# A nanobody against a YhcG N-terminal domain-containing protein

A helix-borne tryptophan was the landmark of this site on a YhcG N-terminal domain-containing protein, with a tyrosine and a phenylalanine nearby. All structures and binding outcomes here were computed, and none was measured.

Target sequence: MASEILTKAYQELLDDLKNRIRNARVRAANSVNRELILLYWQIGKTTLECQAEEGWGSKVIERLADDLRHEFSDMLGLSRANLFYMRVFAEAYPEEQIVQQLAGQIPWWHNVVTIASLKDPKLREWYIRAYIENGGAGRCFPIA

Starting nanobody: EVQLVESGGGLVQAGGSLRLSCVASGITLGDYLLAWYRQPPGNERDWVATIFEDNTAYADSVKGRFTVSRDNAKNTLYLQMNSLEPEDTATYYCWDERNRIWGQGTLVTVSS

In silico complex, binder last:
């Protein structure tokens, strides 16, 4: 009884610890994703405001991407293409709260595909909610 | 003149492989969102694969058999198609999302 109970108790402890470790890693990844999406939204928002107020063109935005990538050379996601979509993203979602509550819960490239492929705000919101409800298992690539 | 030109289609037996190319002229494809679509005979145009920077995604029907890639030096988008099935028979189109441009298509016919 002592040996069998010890083996069973050890296996139950091991399984519990494995689950706790997995869940903590998922929560950490989700928090990192949300902060990244919020940063990208803020970059896009600022770029839109500068374009409207200062007359910034696409060449200035491309220079900005190059300068940011030079300063933060170990950071992915500061490409010219990505800054282009950050601006499109902020234009698609002018209110920060939608980003905080919805778009920040899905990966960046799924956000890019959603805003590029869907123009109806209600359909965009439905797609994000469907992705979240399926635990990230569903497809987010609509047909053009 | 701005255009996308697909090539590499043709007749192939089931189980075979083809590589499609989409060469852009008048524009630069870059790391922007690019996609492959296909239109089976008598049907609507269906999504096949997407690439954005280093991220790729595939329709369930082609996952594991098709690989999308690009070569920015050649301004070309590729679709490697392996283990082809008769159901893959279609005209294949490339799509440049930034510029909203379709290619003219290349026909792939897979015989049983």
């Amino acid at each position: 009884m002592a040996s069998e109970i010890l083996t069973k108790a050890y296996q139950e402890l091991l399984d519990d610890l494995k689950n706790r470790i997995r869940n903590a890693r998922v929560r950490a990844a989700n928090s990192v994703n949300r902060e990244l999406i919020l940063l990208y939204w803020q970059i896009g928002k600022t770029t839109l405001e500068c374009q409207a107020e200062e007359g910034w063109g696409s060449k200035v935005i491309e220079r900005l991407a190059d300068d940011l990538r030079h300063e933060f050379s170990d950071m992915l996601g500061l490409s010219r293409a990505n800054l282009f979509y950050m601006r499109v993203f902020a234009e698609a979602y002018p209110e920060e709260q939608i980003v905080q509550q919805l778009a920040g819960q899905i990966p960046w490239w799924h956000n890019v595909v959603t805003i590029a492929s869907l123009k109806d705000p209600k359909l965009r919101e439905w797609y994000i909610r469907a992705y979240i409800e399926n635990g990230g298992a569903g497809r987010c690539f609509p047909i053009a | 003149e701005v255009q996308l030109v697909e090539s590499g289609g043709g007749l192939v037996q089931a189980g075979g492989s083809l590589r499609l190319s989409c060469v852009a002229s008048g524009i630069t494809l870059g790391d922007y969102l690019l996609a492959w679509y296909r239109q089976p005979p008598g049907n609507e145009r269906d999504w096949v694969a997407t690439i954005f920077e280093d991220n790729t995604a595939y329709a369930d029907s082609v996952k594991g058999r098709f690989t999308v890639s690009r070569d920015n030096a050649k301004n070309t988008l590729y679709l490697q198609m392996n283990s082809l099935e008769p159901e893959d028979t279609a005209t294949y189109y490339c799509w440049d999302e930034r510029n909203r441009i379709w290619g003219q298509g290349t026909l792939v016919t897979v015989s049983s």

Numbering is sequential along each chain, with no antibody scheme. Every swap was made in the nanobody, on the best design so far, called the incumbent.

## 1. Position 97

Glutamate 97, in CDR3, lay against the target's Ala116 and was changed to valine. There was reason to expect much weaker binding. The mutant had no reliable pose, so the cause was uncertain, though a branched, greasy side chain may have fitted poorly.

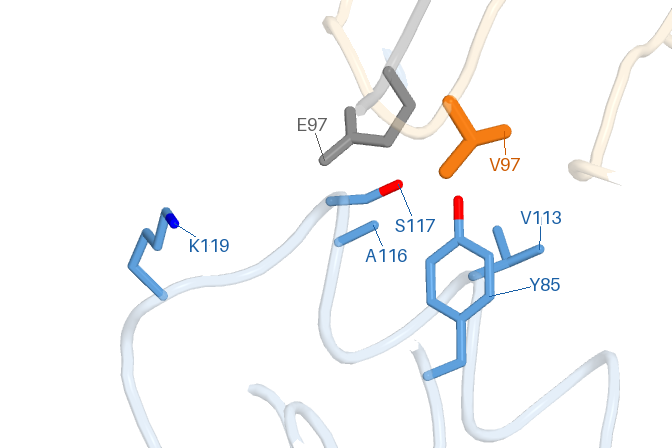
Glutamate 97 to valine near target Tyr85, Ala116 and Lys119, with the old side chain gray, the new one orange and target residues blue. Each close-up shows one of several predicted models, with close polar atoms joined by dashes; the text goes by what most predictions agree on, which may be fewer bonds.

## 2. Position 98

Arginine 98 to alanine shortened a CDR3 residue that rested on the target's Phe84. Predicted binding fell sharply, and no convincing complex emerged. Alanine probably could not replace arginine's long reach across the aromatic ring.

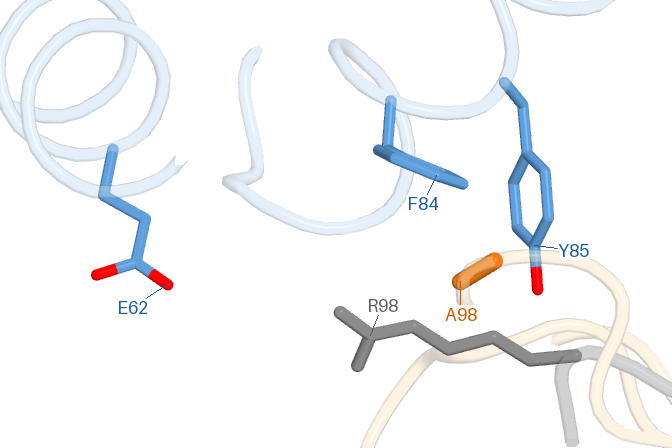
Arginine 98 to alanine, with target Glu62, Phe84 and Tyr85.

## 3. Position 55

Asparagine 55, in CDR2 against the target's Trp109, became valine. The swap was expected to reduce affinity. The mutant's placement was uncertain, but the neutral amide may have suited the ring or the loop's shape better.

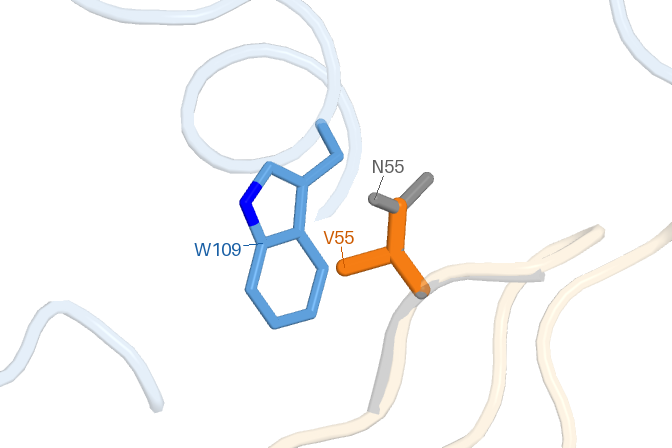
Asparagine 55 to valine, laid onto the earlier pose beside target Trp109.

## 4. Position 58

Tyrosine 58 to arginine altered a CDR2 residue that only grazed the target's Arg139. Mutant and incumbent came out about level in the predictions, and the incumbent stayed.

The arginine found no steady partner. The nanobody's Asp60 lost its salt bridge to target Arg139, and its Tyr37 left target Ile143, suggesting that these contacts contributed little.

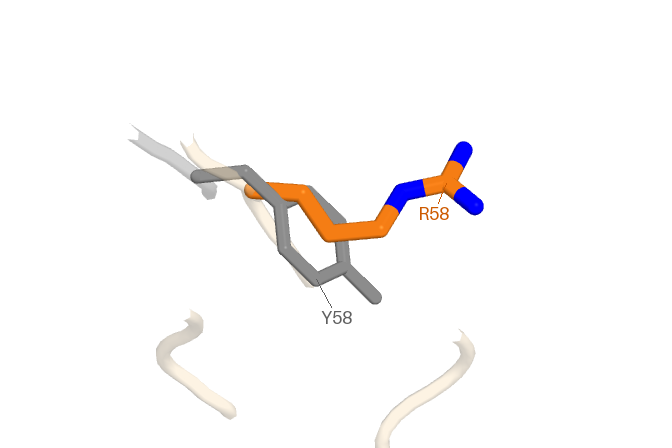
Tyrosine 58 to arginine, with no target residue close enough to draw.

## 5. Positions 52 and 97

This mutant paired phenylalanine 52 to leucine with glutamate 97 to alanine. The CDR2 phenylalanine had nestled among the target's Tyr85, Trp109 and Val112, and the glutamate against its Ala116. Binding was expected to be about as strong as before, and neither swap was kept.

Leu52 retained only target Tyr85, Ala97 merely brushed the target, and the nanobody's Asn55 left target Trp109. New contacts may have compensated: the nanobody's Leu33 made a backbone hydrogen bond to target Tyr85 and reached Val112, while its Trp47 met target Gly138.

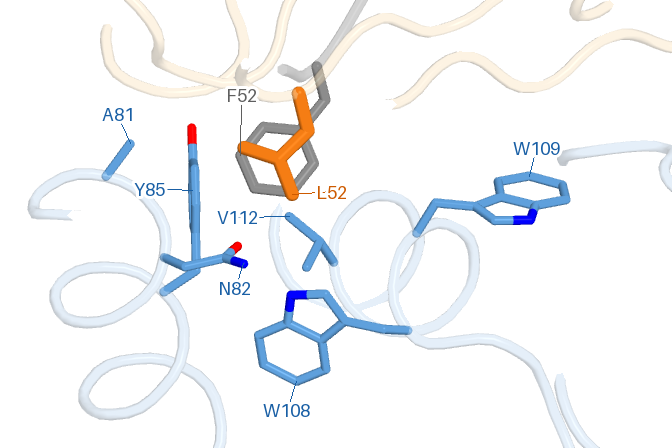
Phenylalanine 52 to leucine, with target Tyr85, Trp109 and Val112.

## 6. Position 57

Alanine 57, in CDR2 against the target's Trp109, became tryptophan. Modelled binding was greatly weakened, with no dependable pose. A methyl group already touching the target probably left no room for a double ring.

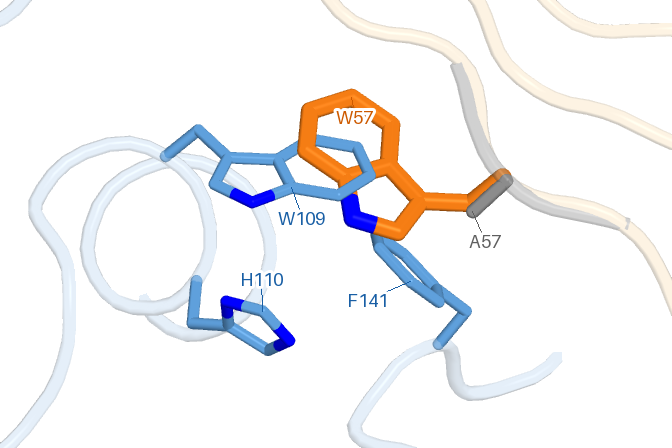
Alanine 57 to tryptophan, laid onto the earlier pose near target Trp109, His110 and Phe141.

## 7. Positions 32 and 97

Tyrosine 32 to leucine came with glutamate 97 to aspartate. The CDR1 tyrosine had covered the target's Ala81, Phe84 and Tyr85, and the glutamate had touched its Ala116. Together the swaps were predicted to lower affinity. No trustworthy pose resulted, and this mutant alone could not assign the loss to either.

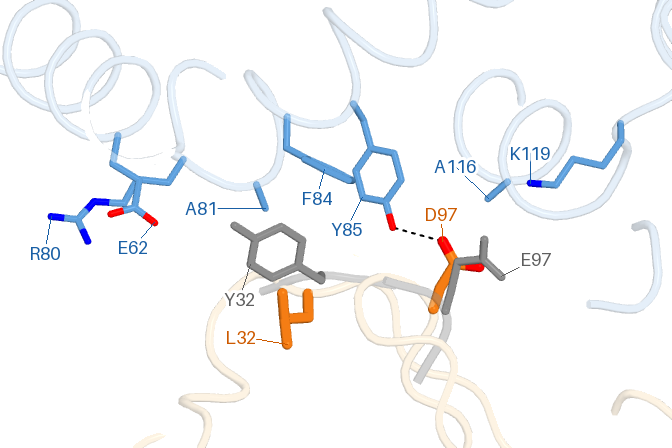
Tyrosine 32 to leucine and glutamate 97 to aspartate, with target Phe84, Tyr85 and Ala116.

## 8. Position 52

Phenylalanine 52 to serine placed a small polar residue where the ring had met the target's Tyr85, Trp109 and Val112. The prediction put this mutant far behind the incumbent, without a settled pose. Unlike leucine, serine presumably offered too little nonpolar surface for this hydrophobic patch.

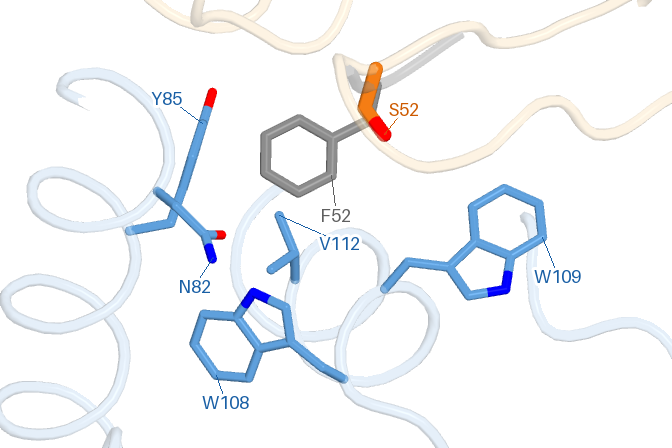
Phenylalanine 52 to serine, laid onto the earlier pose among target Tyr85, Trp109 and Val112.

## 9. Position 33

Leucine 33, in CDR1 against the target's Val113, became glycine. The calculations pointed to much weaker binding and gave no reliable arrangement. Removing the side chain likely sacrificed hydrophobic contact and may have loosened the loop.

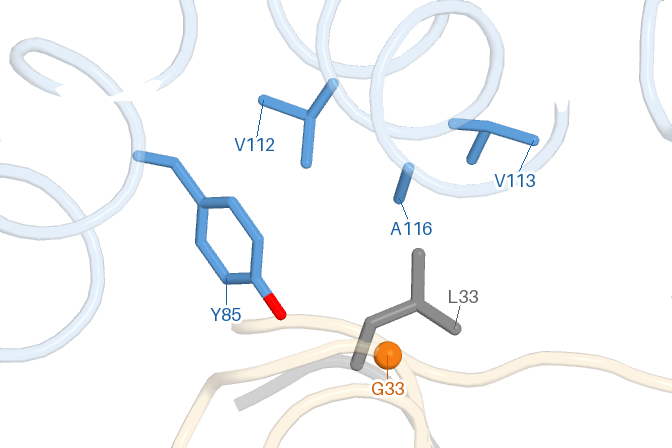
Leucine 33 to glycine, laid onto the earlier pose near target Val112, Val113 and Ala116.

## 10. Positions 32 and 56

Tyrosine 32 to asparagine accompanied threonine 56 to asparagine. The tyrosine had lain over the target's Ala81, Phe84 and Tyr85, while the CDR2 threonine only skimmed its Trp109. With both introduced, predicted binding dropped steeply, and the pose was unresolved. The lost ring was the likelier cause, although the swaps were not separated.

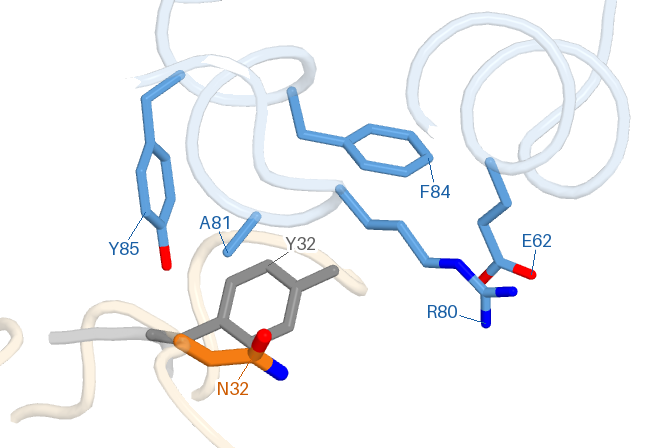
Tyrosine 32 to asparagine, with target Ala81, Phe84 and Tyr85.

## 11. Position 32

Tyrosine 32 to serine, made alone, kept a hydroxyl but removed the ring that met the target's Ala81, Phe84 and Tyr85. It was expected to cut affinity severely, and no credible pose was found. Alongside the leucine and asparagine mutants, this suggested a need for a broad aromatic face.

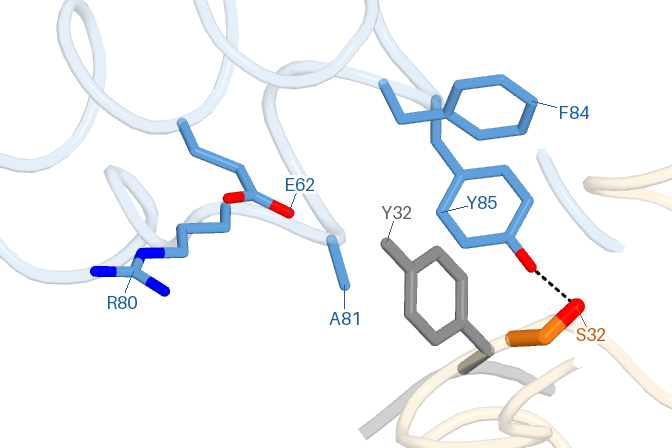
Tyrosine 32 to serine, with target Ala81, Phe84 and Tyr85.

## 12. Position 55

Asparagine 55 to aspartate added a charge, with little change of shape, beside the target's Trp109. The mutant was computed to be worse than the incumbent and could not be placed with confidence. Since valine also fell short, the position seemed to prefer a polar but uncharged group.

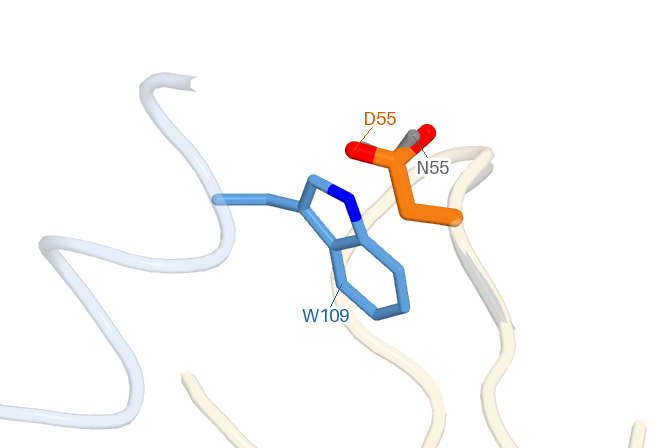
Asparagine 55 to aspartate, laid onto the earlier pose beside target Trp109.

## 13. Position 97

Glutamate 97 to aspartate, now alone, shortened the acid that touched the target's Ala116. There was reason to expect stronger binding, and this mutant became the incumbent.

Asp97 formed a hydrogen bond to target Tyr85, probably because the shorter chain positioned its carboxylate better. The nanobody again lost its contact with target Ile143 and its salt bridge to Arg139. In hindsight, leucine 32 was the likely liability in mutant 7.

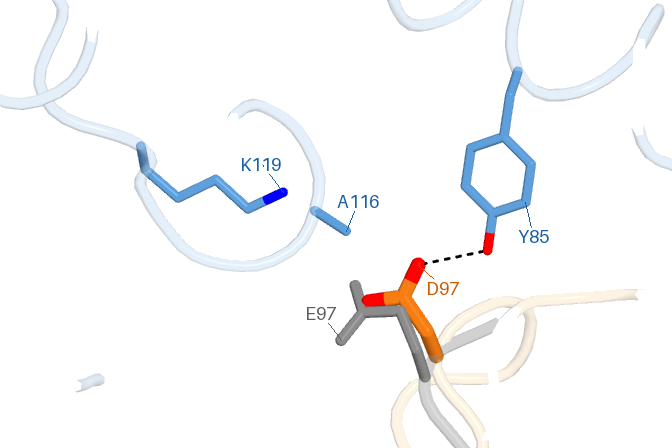
Glutamate 97 to aspartate, with target Tyr85, Ala116 and Lys119.

## 14. Positions 29 and 52

Leucine 29 to isoleucine was combined with phenylalanine 52 to methionine. The CDR1 leucine had no steady target contact, while the phenylalanine sat among the target's Tyr85, Trp109 and Val112. Predicted binding improved, and both swaps joined Asp97 in the new incumbent.

Ile29 still had no steady partner, whereas Met52 kept the ring's partners and added target Ala81. The nanobody's Tyr32 gained a hydrogen bond to target Glu62 and contact with Arg80. Its Leu33 moved from target Val113 to Ala116, and its Arg100 lost a hydrogen bond to that alanine's backbone. Flexible methionine may have let the loops settle differently, but an indirect effect of Ile29 remained possible.

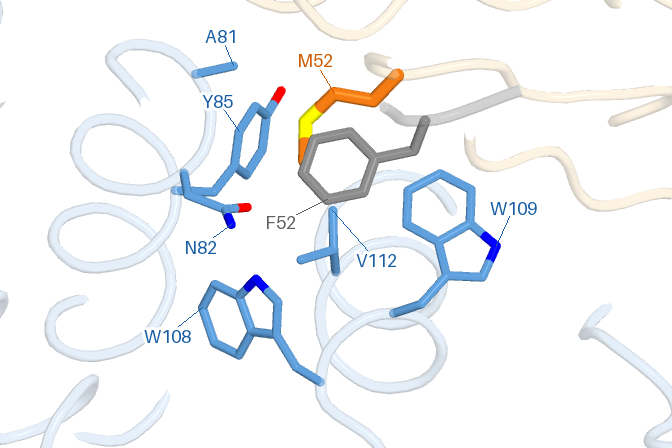
Phenylalanine 52 to methionine, with target Ala81, Tyr85, Trp109 and Val112.

## 15. Position 97

Aspartate 97, hydrogen bonded to the target's Tyr85, became tryptophan. A large loss of affinity was predicted, with no reliable pose. The swap removed the bonding carboxylate and probably crowded a spot better suited to short side chains.

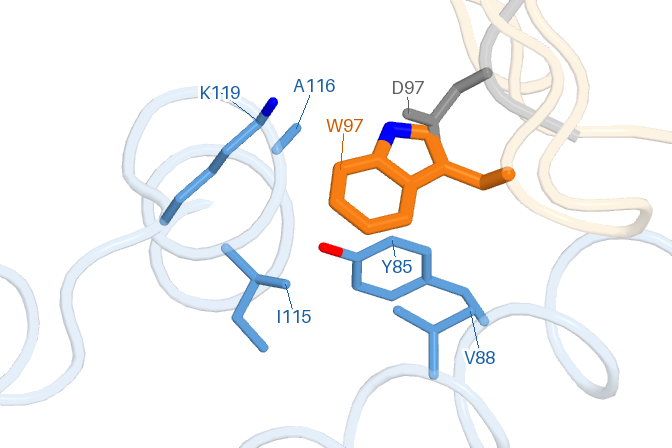
Aspartate 97 to tryptophan, with target Tyr85, Val88, Ile115 and Ala116.

## 16. Positions 52 and 54

Methionine 52 to phenylalanine came with aspartate 54 to glycine, both in CDR2. The methionine had touched the target's Ala81, Tyr85, Trp109 and Val112, while the aspartate had no steady partner. The mutant was predicted to bind more weakly than the incumbent, which stayed.

Phe52 traded target Ala81 for Asn82. The nanobody's Tyr32 lost target Glu62 and Arg80, and its Leu33 returned from target Ala116 to Val113. This reversal, with Ile29 still present, suggested that methionine had supported the earlier rearrangement, though Gly54 could also have contributed.

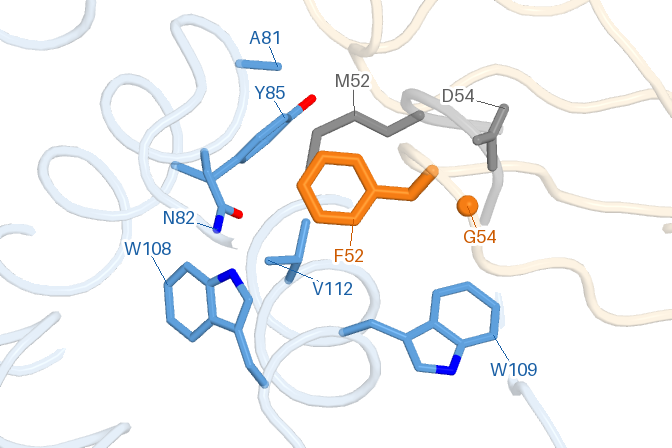
Methionine 52 to phenylalanine and aspartate 54 to glycine, with target Ala81, Asn82, Tyr85 and Trp109.

## The resulting design

Mutant 14 was the best overall, carrying Ile29, Met52 and Asp97. It was predicted to bind far better than the start, with moderate confidence in the modelled interface.

Final nanobody: EVQLVESGGGLVQAGGSLRLSCVASGITIGDYLLAWYRQPPGNERDWVATIMEDNTAYADSVKGRFTVSRDNAKNTLYLQMNSLEPEDTATYYCWDDRNRIWGQGTLVTVSS

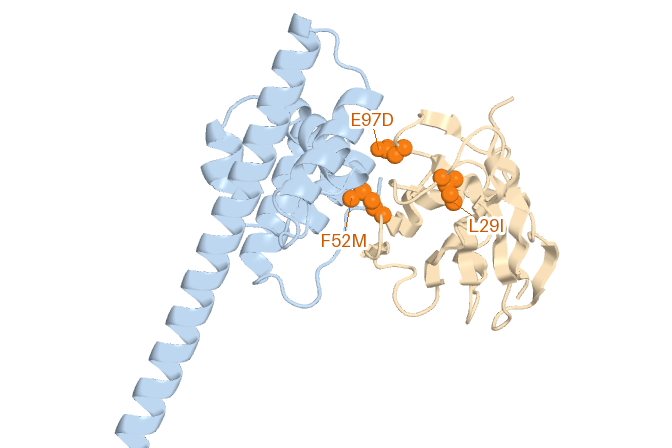
The final complex, with the target pale blue, the nanobody pale orange and side chains that differ from the start as orange spheres.

## What the target wanted

The predictions favored covering the target's Phe84, Tyr85 and Trp109, with polar bonds around them. On the nanobody, that meant tyrosine at 32 and arginine at 98, both against target Phe84 and finally bonded to Glu62, the arginine by a salt bridge. Position 97 did best with a short acid directed at target Tyr85. Positions 33 and 52 suited sizeable hydrophobic side chains, with leucine and methionine in the best design. Beside target Trp109, the preference was for a neutral amide at 55 and a small residue at 57.

The predictions argued against drastically shrinking nanobody positions 32, 33, 52 or 98, and against valine or aspartate at 55, tryptophan at 57, and valine or tryptophan at 97. The salt bridge to target Arg139 appeared dispensable.